# Fitting a minibinder to a histidine phosphatase family protein

A phenylalanine projects from a helix of our target, with an arginine next door and a sheet of strands alongside. The protein is a histidine phosphatase family member from Bacteroidota, and its designed partner is a helical minibinder of 64 residues.

Target sequence: MRTILIIFISVLSLCPHYSGAQSLTQQRETARQQIKDSSERRVSTIILLRHAEKGEDGTTDPSLSDKGHQRAALLARFLKDVPIDAFYATPYKRAMETITPLAKAQGKEVLTYNPADRNSIAAMIRAGKGKRMVIAGHSNTVPPLVNALIGKNEFANIDEQDYGKIWFLVFKGDELIDYSVLNY

Starting binder: MRELLRRMREEAREAAERRGKDPEDFSFYFALFDGLIRSEDVDDPEYKEFAEAAFKQLMEKIRA

Structure prediction before any mutation:
């Protein structure tokens, strides 16, 4: 006598539970969040400095002095092997000349911005997202821009005899991660 | 001077790892040291002063 055991295999209700459907939706949301997080983690570096020592030629737009050209060369020597995507200066000889040796060492042009035009500044900053950029300005325009970028009034105008001050600001997306002040 | 800069860079990297810091947060500093190490002018006094100031700030940030 062989007893045939009829196993009724109950069809398990494999309807995706709301949690099962949420698991697939959760995988898609996690992937979207990882793409968003990757985009938000793009590192931006903003390097800001005042123009080097200006000459005296009786004009309203003097070039750098010999000492100013030596400072511009020193800046280039310090940063030539740090990859920099963009170079911006105010439309003054002294500002452009300060960063021109460095820009040339990296095969880049010096672009201009208007320090009195918030739209010009905003466009420049937006174009530099996820990149490394250099901004040359003036004793009374660079510190206010730094303060606006860091979100606090920490830095006063640069002393008129101080040509070596350089800021480095680091962002991940729109979040300020770090900032430093060095002298060169 | 080049060997001193290599030791500074390595010390900073090891310190960041010990502290569980993201190296990308310091990527500018590491790029800076890599550039200084490669320079033909590495023995100039200005390089030493600048590198020491940058290293001090980097280590303060890592240790914070």
């Amino acid at each position: 006598m062989r007893t045939i055991l009829i196993i009724f295999i109950s069809v398990l209700s494999l309807c995706p539970h709301y949690s099962g459907a949420q698991s697939l939706t959760q995988q898609r949301e996690t992937a979207r969040q990882q793409i968003k997080d990757s985009s938000e983690r793009r590192v931006s570096t903003i390097i800001l400095l005042r123009h080097a020592e200006k000459g005296e030629d009786g004009t309203t737009d003097p070039s750098l002095s010999d000492k100013g050209h030596q400072r511009a060369a020193l800046l280039a020597r310090f940063l030539k092997d740090v990859p920099i995507d963009a170079f911006y200066a105010t439309p003054y000889k002294r500002a452009m000349e300060t960063i021109t040796p460095l820009a040339k060492a990296q095969g880049k042009e010096v672009l201009t911005y208007n320090p009195a035009d918030r739209n010009s500044i905003a466009a420049m900053i937006r174009a530099g997202k996820g990149k490394r950029m250099v901004i040359a300005g003036h004793s009374n325009t660079v510190p206010p821009l730094v303060n606006a970028l860091i979100g606090k009034n920490e830095f006063a105008n640069i002393d008129e005899q101080d040509y070596g001050k350089i800021w480095f600001l680091v962002f991940k997306g729109d979040e300020l991660i770090d900032y430093s002040v060095l002298n060169y | 001077m080049r060997e001193l800069l290599r030791r500074m860079r390595e010390e900073a990297r090891e310190a960041a790892e010990r502290r569980g810091k993201d190296p990308e947060d310091f990527s500018f500093y590491f790029a800076l040291f890599d550039g200084l190490i490669r320079s033909e002018d590495v023995d100039d006094p200005e390089y030493k002063e600048f590198a020491e100031a940058a290293f001090k700030q980097l280590m303060e940030k890592i240790r914070a």

That phenylalanine is target Phe78, initially met by binder Tyr47 and Phe50. Each trial makes swaps in the binder and is compared with the parent sequence, the best design so far. All structures and outcomes here are computed, and none has been confirmed by experiment.

## Trial 1: Asp22 to Ser, Phe50 to His

This variant behaves as a severely compromised binder in the prediction. Binder Asp22 loses the charge that pairs with target Lys172, and a more polar ring replaces Phe50, which lies against target Phe78, Leu182, Asn183 and Tyr184. No reliable pose emerges, and either swap could be responsible.

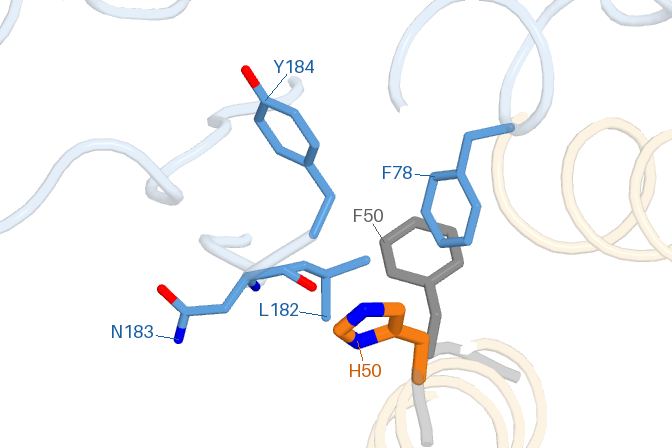
Phe50 to His, with the old side chain in gray, the new in orange, and target Phe78, Leu182, Asn183 and Tyr184 in blue. Here and below, any dashes link polar atoms that lie close in one sampled model; the text follows the consensus of the predictions, so the two can differ.

## Trial 2: Glu24 to Met, Leu32 to Tyr

Given these swaps, the design will likely bind far worse. Position 24 lets go of target Val43, and position 32 moves from target Val82 to Phe78. Binder Tyr47 loses its own contact with Phe78, suggesting that the new ring displaces existing packing.

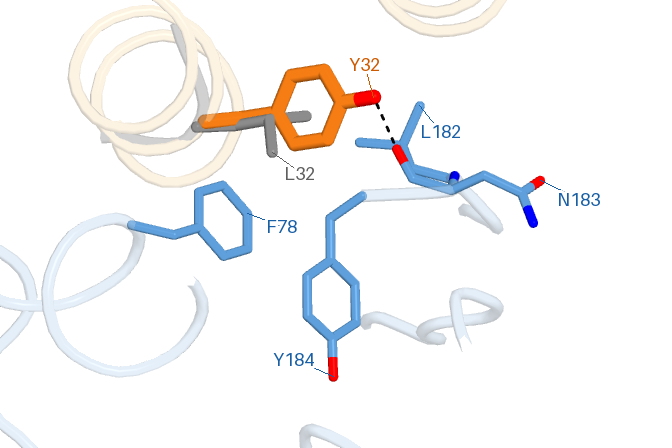
Leu32 to Tyr near target Phe78, Leu182 and Tyr184, with the old binder laid onto the new pose.

## Trial 3: Asp25 to Tyr, Glu46 to Gln

These swaps seem to enhance predicted affinity. Tyr25 gives up the aspartate's salt bridge to target Lys172 and instead lies across Val43, Lys172 and Ile177, a patch that may prefer nonpolar cover to a charge. Gln46 keeps the contact with target Leu74. Both swaps enter the parent sequence.

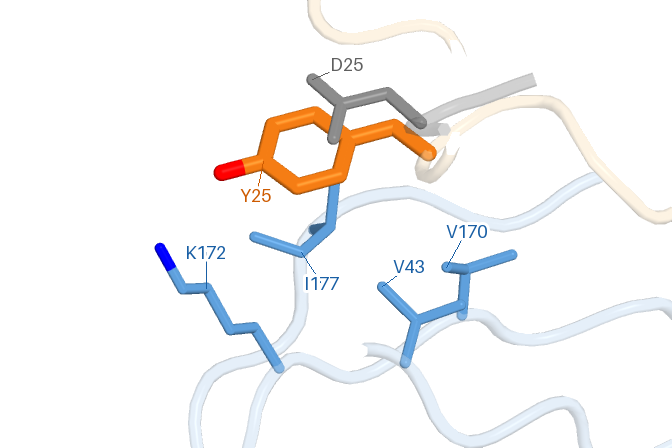
Asp25 to Tyr beside target Val43, Val170, Lys172 and Ile177.

## Trial 4: Glu24 to Ala, Asp41 to His

What this pair does to modelled binding is reduce it. Ala24 loses the glutamate's salt bridge to target Arg42 and only grazes Val43. His41 still touches target Arg77, but without a salt bridge. Either missing charge pair could explain the drop.

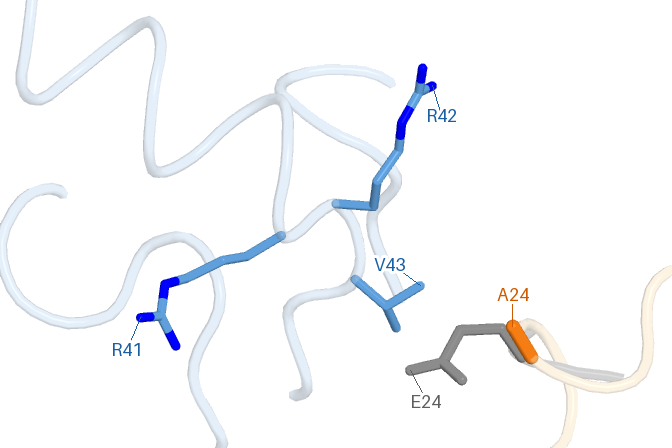
Glu24 to Ala beside target Arg41, Arg42 and Val43.

## Trial 5: Tyr25 to Pro, Tyr47 to Ile

This variant's predicted affinity is far higher than the parent sequence's. Yet both new residues touch less: Pro25 keeps only target Ile177, and Ile47 keeps target Phe78 while releasing Arg77.

The gain may come from a better overall seating. Binder Glu24 switches its salt bridge from target Arg42 to Lys172, binder Phe28 reaches target Arg132, and binder Arg38 hydrogen bonds to the backbone of target Asp81. Both swaps are carried forward.

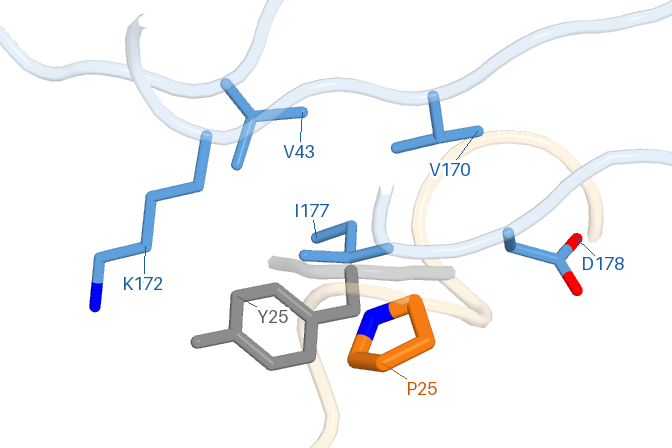
Tyr25 to Pro near target Val43, Lys172 and Ile177.

## Trial 6: Glu24 to Asp, Gly35 to Phe

This variant is modelled as a much poorer binder. Asp24 preserves the contacts with target Val43 and Lys172. Where glycine only brushes the target, Phe35 presses against Asp81, Val82 and Pro83, and binder Arg38 loses its hydrogen bond to that loop. The ring may act as a wedge.

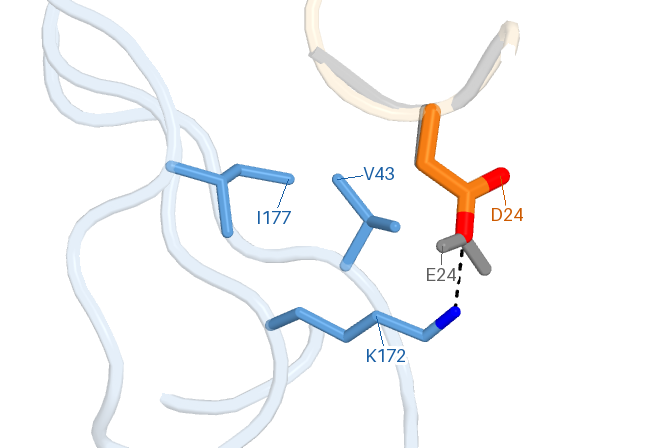
Glu24 to Asp beside target Val43, Lys172 and Ile177.

## Trial 7: Glu24 to Ile, Ala54 to Met

With these swaps, the design is expected to bind worse. Ile24 forfeits the salt bridge to target Lys172, while Met54 rests on target Leu182, which alanine hardly reaches. The extra packing brings no net benefit, though the contacts do not show which swap is costly.

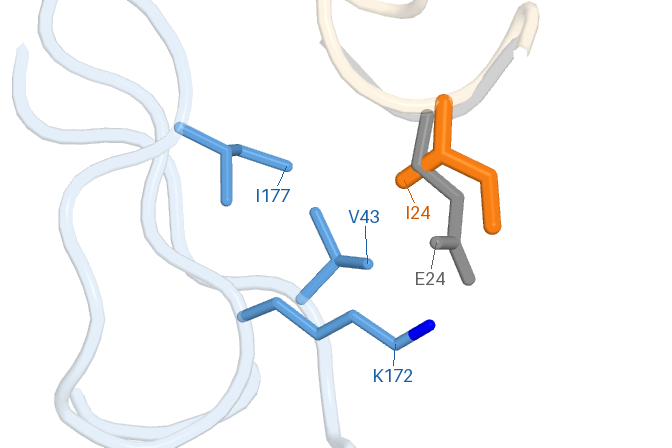
Glu24 to Ile beside target Val43, Lys172 and Ile177.

## Trial 8: Phe28 to Asn, Gln46 to Met

This pair appears to diminish computed affinity. Met46 touches target Leu74 and Phe78, as glutamine does. Asn28 gains hydrogen bonds to target Thr45 and Arg132 but loses Ile47. Those bonds may be poor compensation for removing a ring from a largely hydrophobic patch.

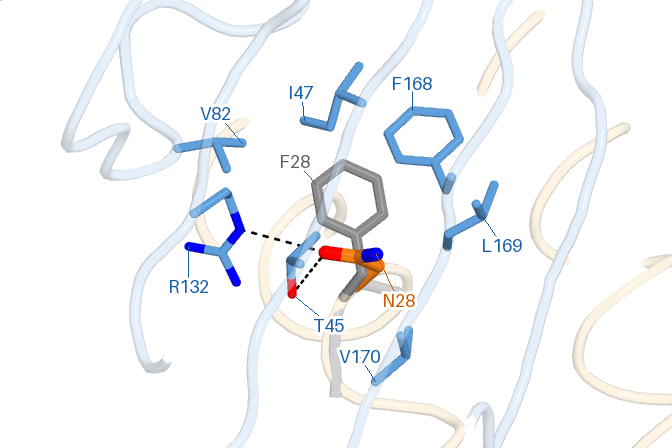
Phe28 to Asn among target Thr45, Ile47, Arg132 and Phe168.

## Trial 9: Gly35 to Thr, Asp41 to His

The effect on predicted binding is a large reduction. Thr35 pushes up to target Asp81, and binder Arg38 loses its backbone bond there. Target Lys80 also loses its salt bridge to binder position 41 and its hydrogen bond to binder Ser39. Crowding and lost charge may both contribute.

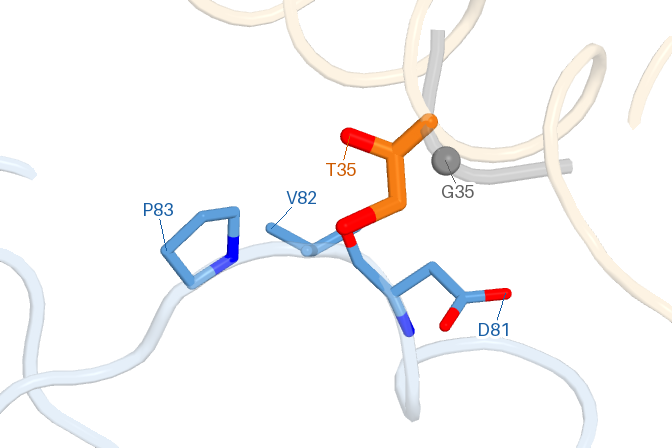
Gly35 to Thr beside target Asp81, Val82 and Pro83.

## Trial 10: Glu24 to Lys, Tyr29 to Lys

Predicted affinity is about the same, so the parent sequence stays. Lys24 keeps target Val43 but loses the Lys172 salt bridge, while Lys29 hydrogen bonds to target Ser180, which tyrosine only skims. Either the changes offset each other or neither matters much.

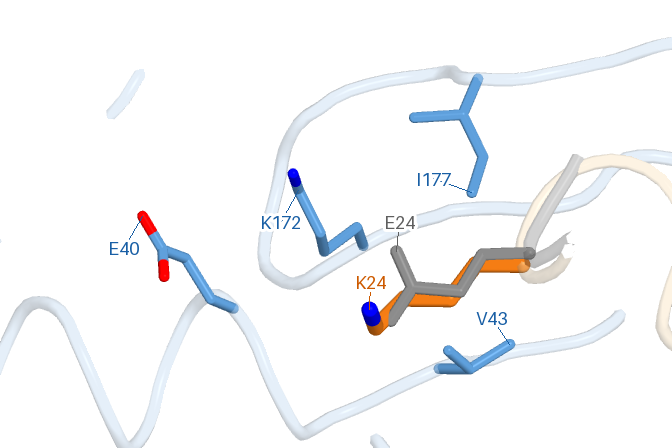
Glu24 to Lys near target Glu40, Val43, Lys172 and Ile177.

## Trial 11: Glu24 to Gln, Glu40 to Arg

In the model, this variant behaves much like the parent sequence, and it is not kept. Gln24 replaces the salt bridge to target Lys172 with a hydrogen bond. Binder position 40 stays at the fringe of target Lys80 and Asp81 with either charge.

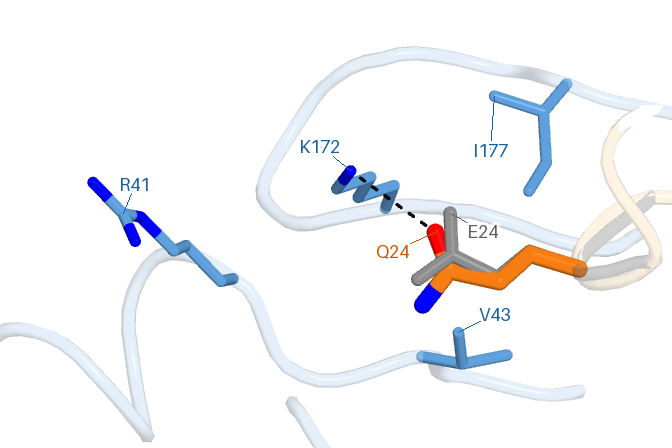
Glu24 to Gln near target Arg41, Val43, Lys172 and Ile177.

## Trial 12: Phe50 to Met, Gln57 to Met

Given these methionines, the design will likely bind about as well, and the parent sequence stands. Met50 keeps target Phe78 and Tyr184, trading Leu182 and Asn183 for Leu74. Met57 stays on target Leu182 but loses the bond to the Val181 backbone. A flexible hydrophobic chain seems able to stand in for the ring.

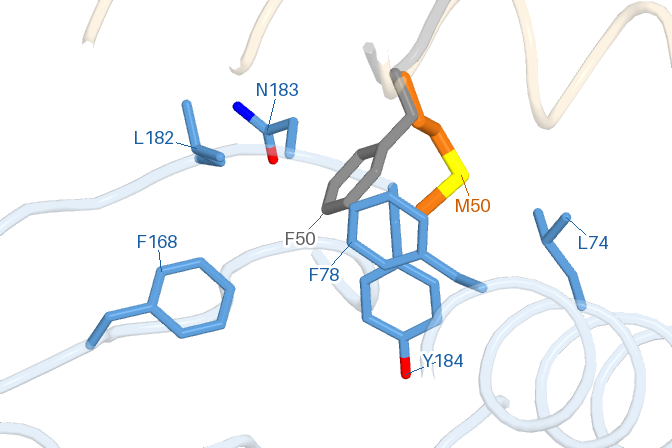
Phe50 to Met among target Leu74, Phe78, Leu182 and Tyr184.

## Trial 13: Leu36 to Glu, Phe50 to Thr

These swaps sharply diminish predicted affinity. In the parent sequence, Leu36 and Phe50 both cover target Phe78, a job for which a charged group and a small polar one are probably ill suited. The variant cannot be placed with confidence, so its contacts are unknown.

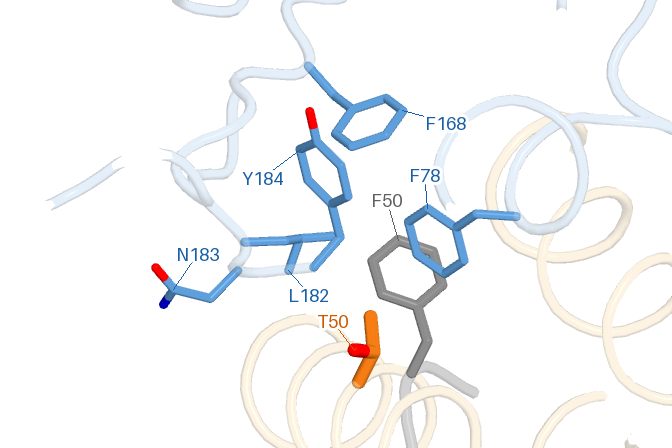
Phe50 to Thr with target Phe78, Phe168, Leu182 and Tyr184.

## Trial 14: Ala16 to Val, Glu24 to Ala

This pair does essentially nothing to modelled binding and is not kept. Position 16 has no lasting target contact before or after. Ala24 loses the salt bridge to target Lys172, but binder Asp22 takes it over, which may cushion the change.

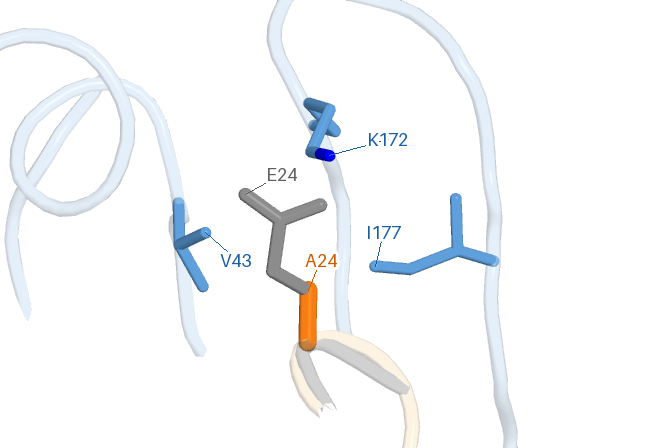
Glu24 to Ala beside target Val43, Lys172 and Ile177.

## Trial 15: Glu24 to Lys, Ala31 to Glu

Computed affinity is far lower than the parent sequence's. Lys24 again keeps only target Val43, and its tolerance in trial 10 points suspicion at Glu31. Where alanine grazes target Val82 and Arg132, glutamate forms a salt bridge with Arg132, but binder Ser39 and Asp41 lose hold of target Lys80. Accommodating the new pair may unseat the binder's loop.

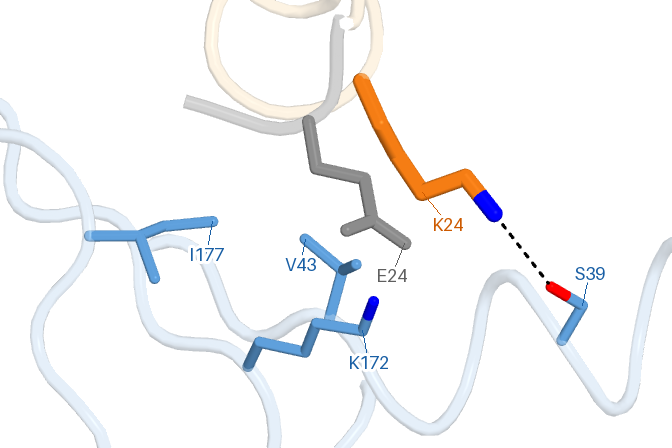
Glu24 to Lys near target Ser39, Val43, Lys172 and Ile177.

## Trial 16: Gly35 to Tyr, Arg38 to Pro

This variant is predicted to be a much weaker binder. Tyr35 meets the target's Asp81 loop and also its Ala31, Arg32 and Ile35. Pro38 lacks arginine's bond to target Asp81 and touches target Leu24 and Arg28 instead. Binder Leu36 comes off target Phe78, suggesting that the new contacts disturb the original fit.

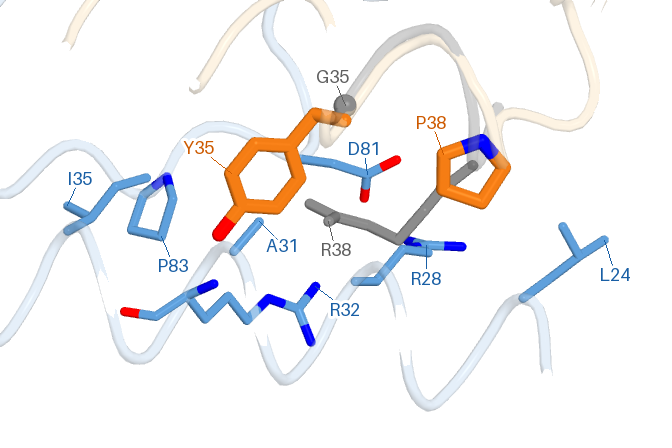
Gly35 to Tyr and Arg38 to Pro near target Leu24, Arg28, Arg32 and Asp81, with the old binder laid onto the new pose.

## Trial 17: Glu24 to Pro, Phe50 to Leu

With this pair, the design is expected to bind much as before, and the parent sequence remains. Pro24 loses the salt bridge to target Lys172. Leu50 releases target Leu182 and Asn183 but holds Phe78 and Tyr184, perhaps the contacts that matter most there.

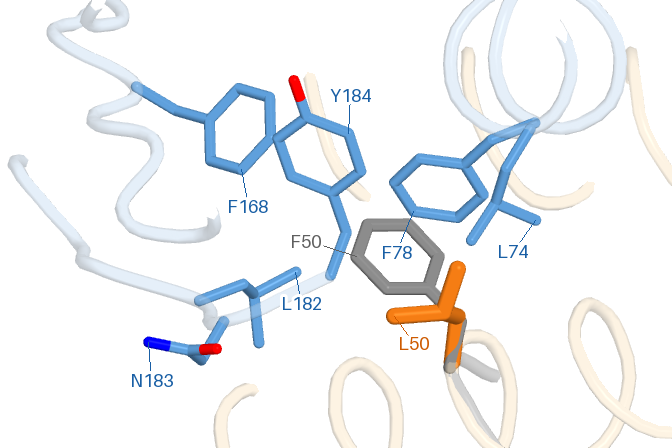
Phe50 to Leu among target Leu74, Phe78, Leu182 and Tyr184.

## The resulting design

The best design comes from trial 5. It differs from the start by Asp25 to Pro, Glu46 to Gln and Tyr47 to Ile, and is predicted to bind far better, with a confidently modelled interface.

Final binder: MRELLRRMREEAREAAERRGKDPEPFSFYFALFDGLIRSEDVDDPQIKEFAEAAFKQLMEKIRA

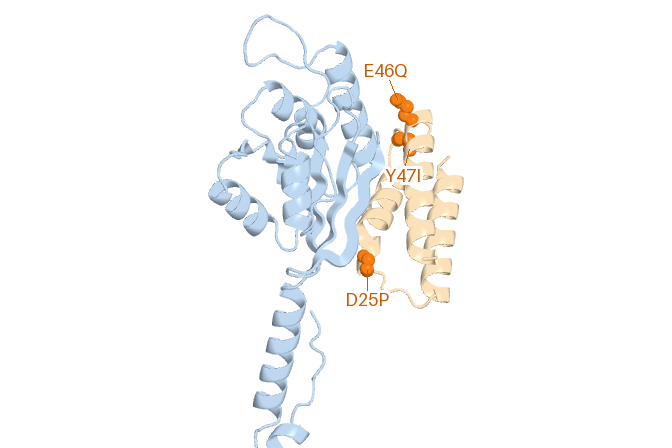
The final complex, with the target in pale blue, the binder in pale orange and the changed side chains as orange spheres.

## What this target wants

The predictions favor hydrophobic cover for target Phe78, supplied by binder Leu36, Ile47 and Phe50, with Gln46 alongside. Variants with Met or Leu at position 50 hold up, whereas those with His or Thr do not. Binder Phe28 appears to suit the sheet around target Ile47 and Phe168 better than a small polar residue. Pro25 and Ile47 are favored as a pair, since neither is tested alone.

Polar contacts surround this core. Binder Arg38, Ser39 and Asp41 hold the target's loop at Lys80 and Asp81, binder Asp44 pairs with target Arg77, and binder Gln57 and Lys61 bond to the backbone of a target strand. Binder position 24 accepts varied side chains despite its salt bridge.

The predictions also favor keeping binder Gly35 and Ala31 small. Every variant that enlarges either fares far worse, although each carries a second swap. Avoid bulk there, avoid polar replacements for the hydrophobic core, and distrust a new contact that costs the grip on the target's loop.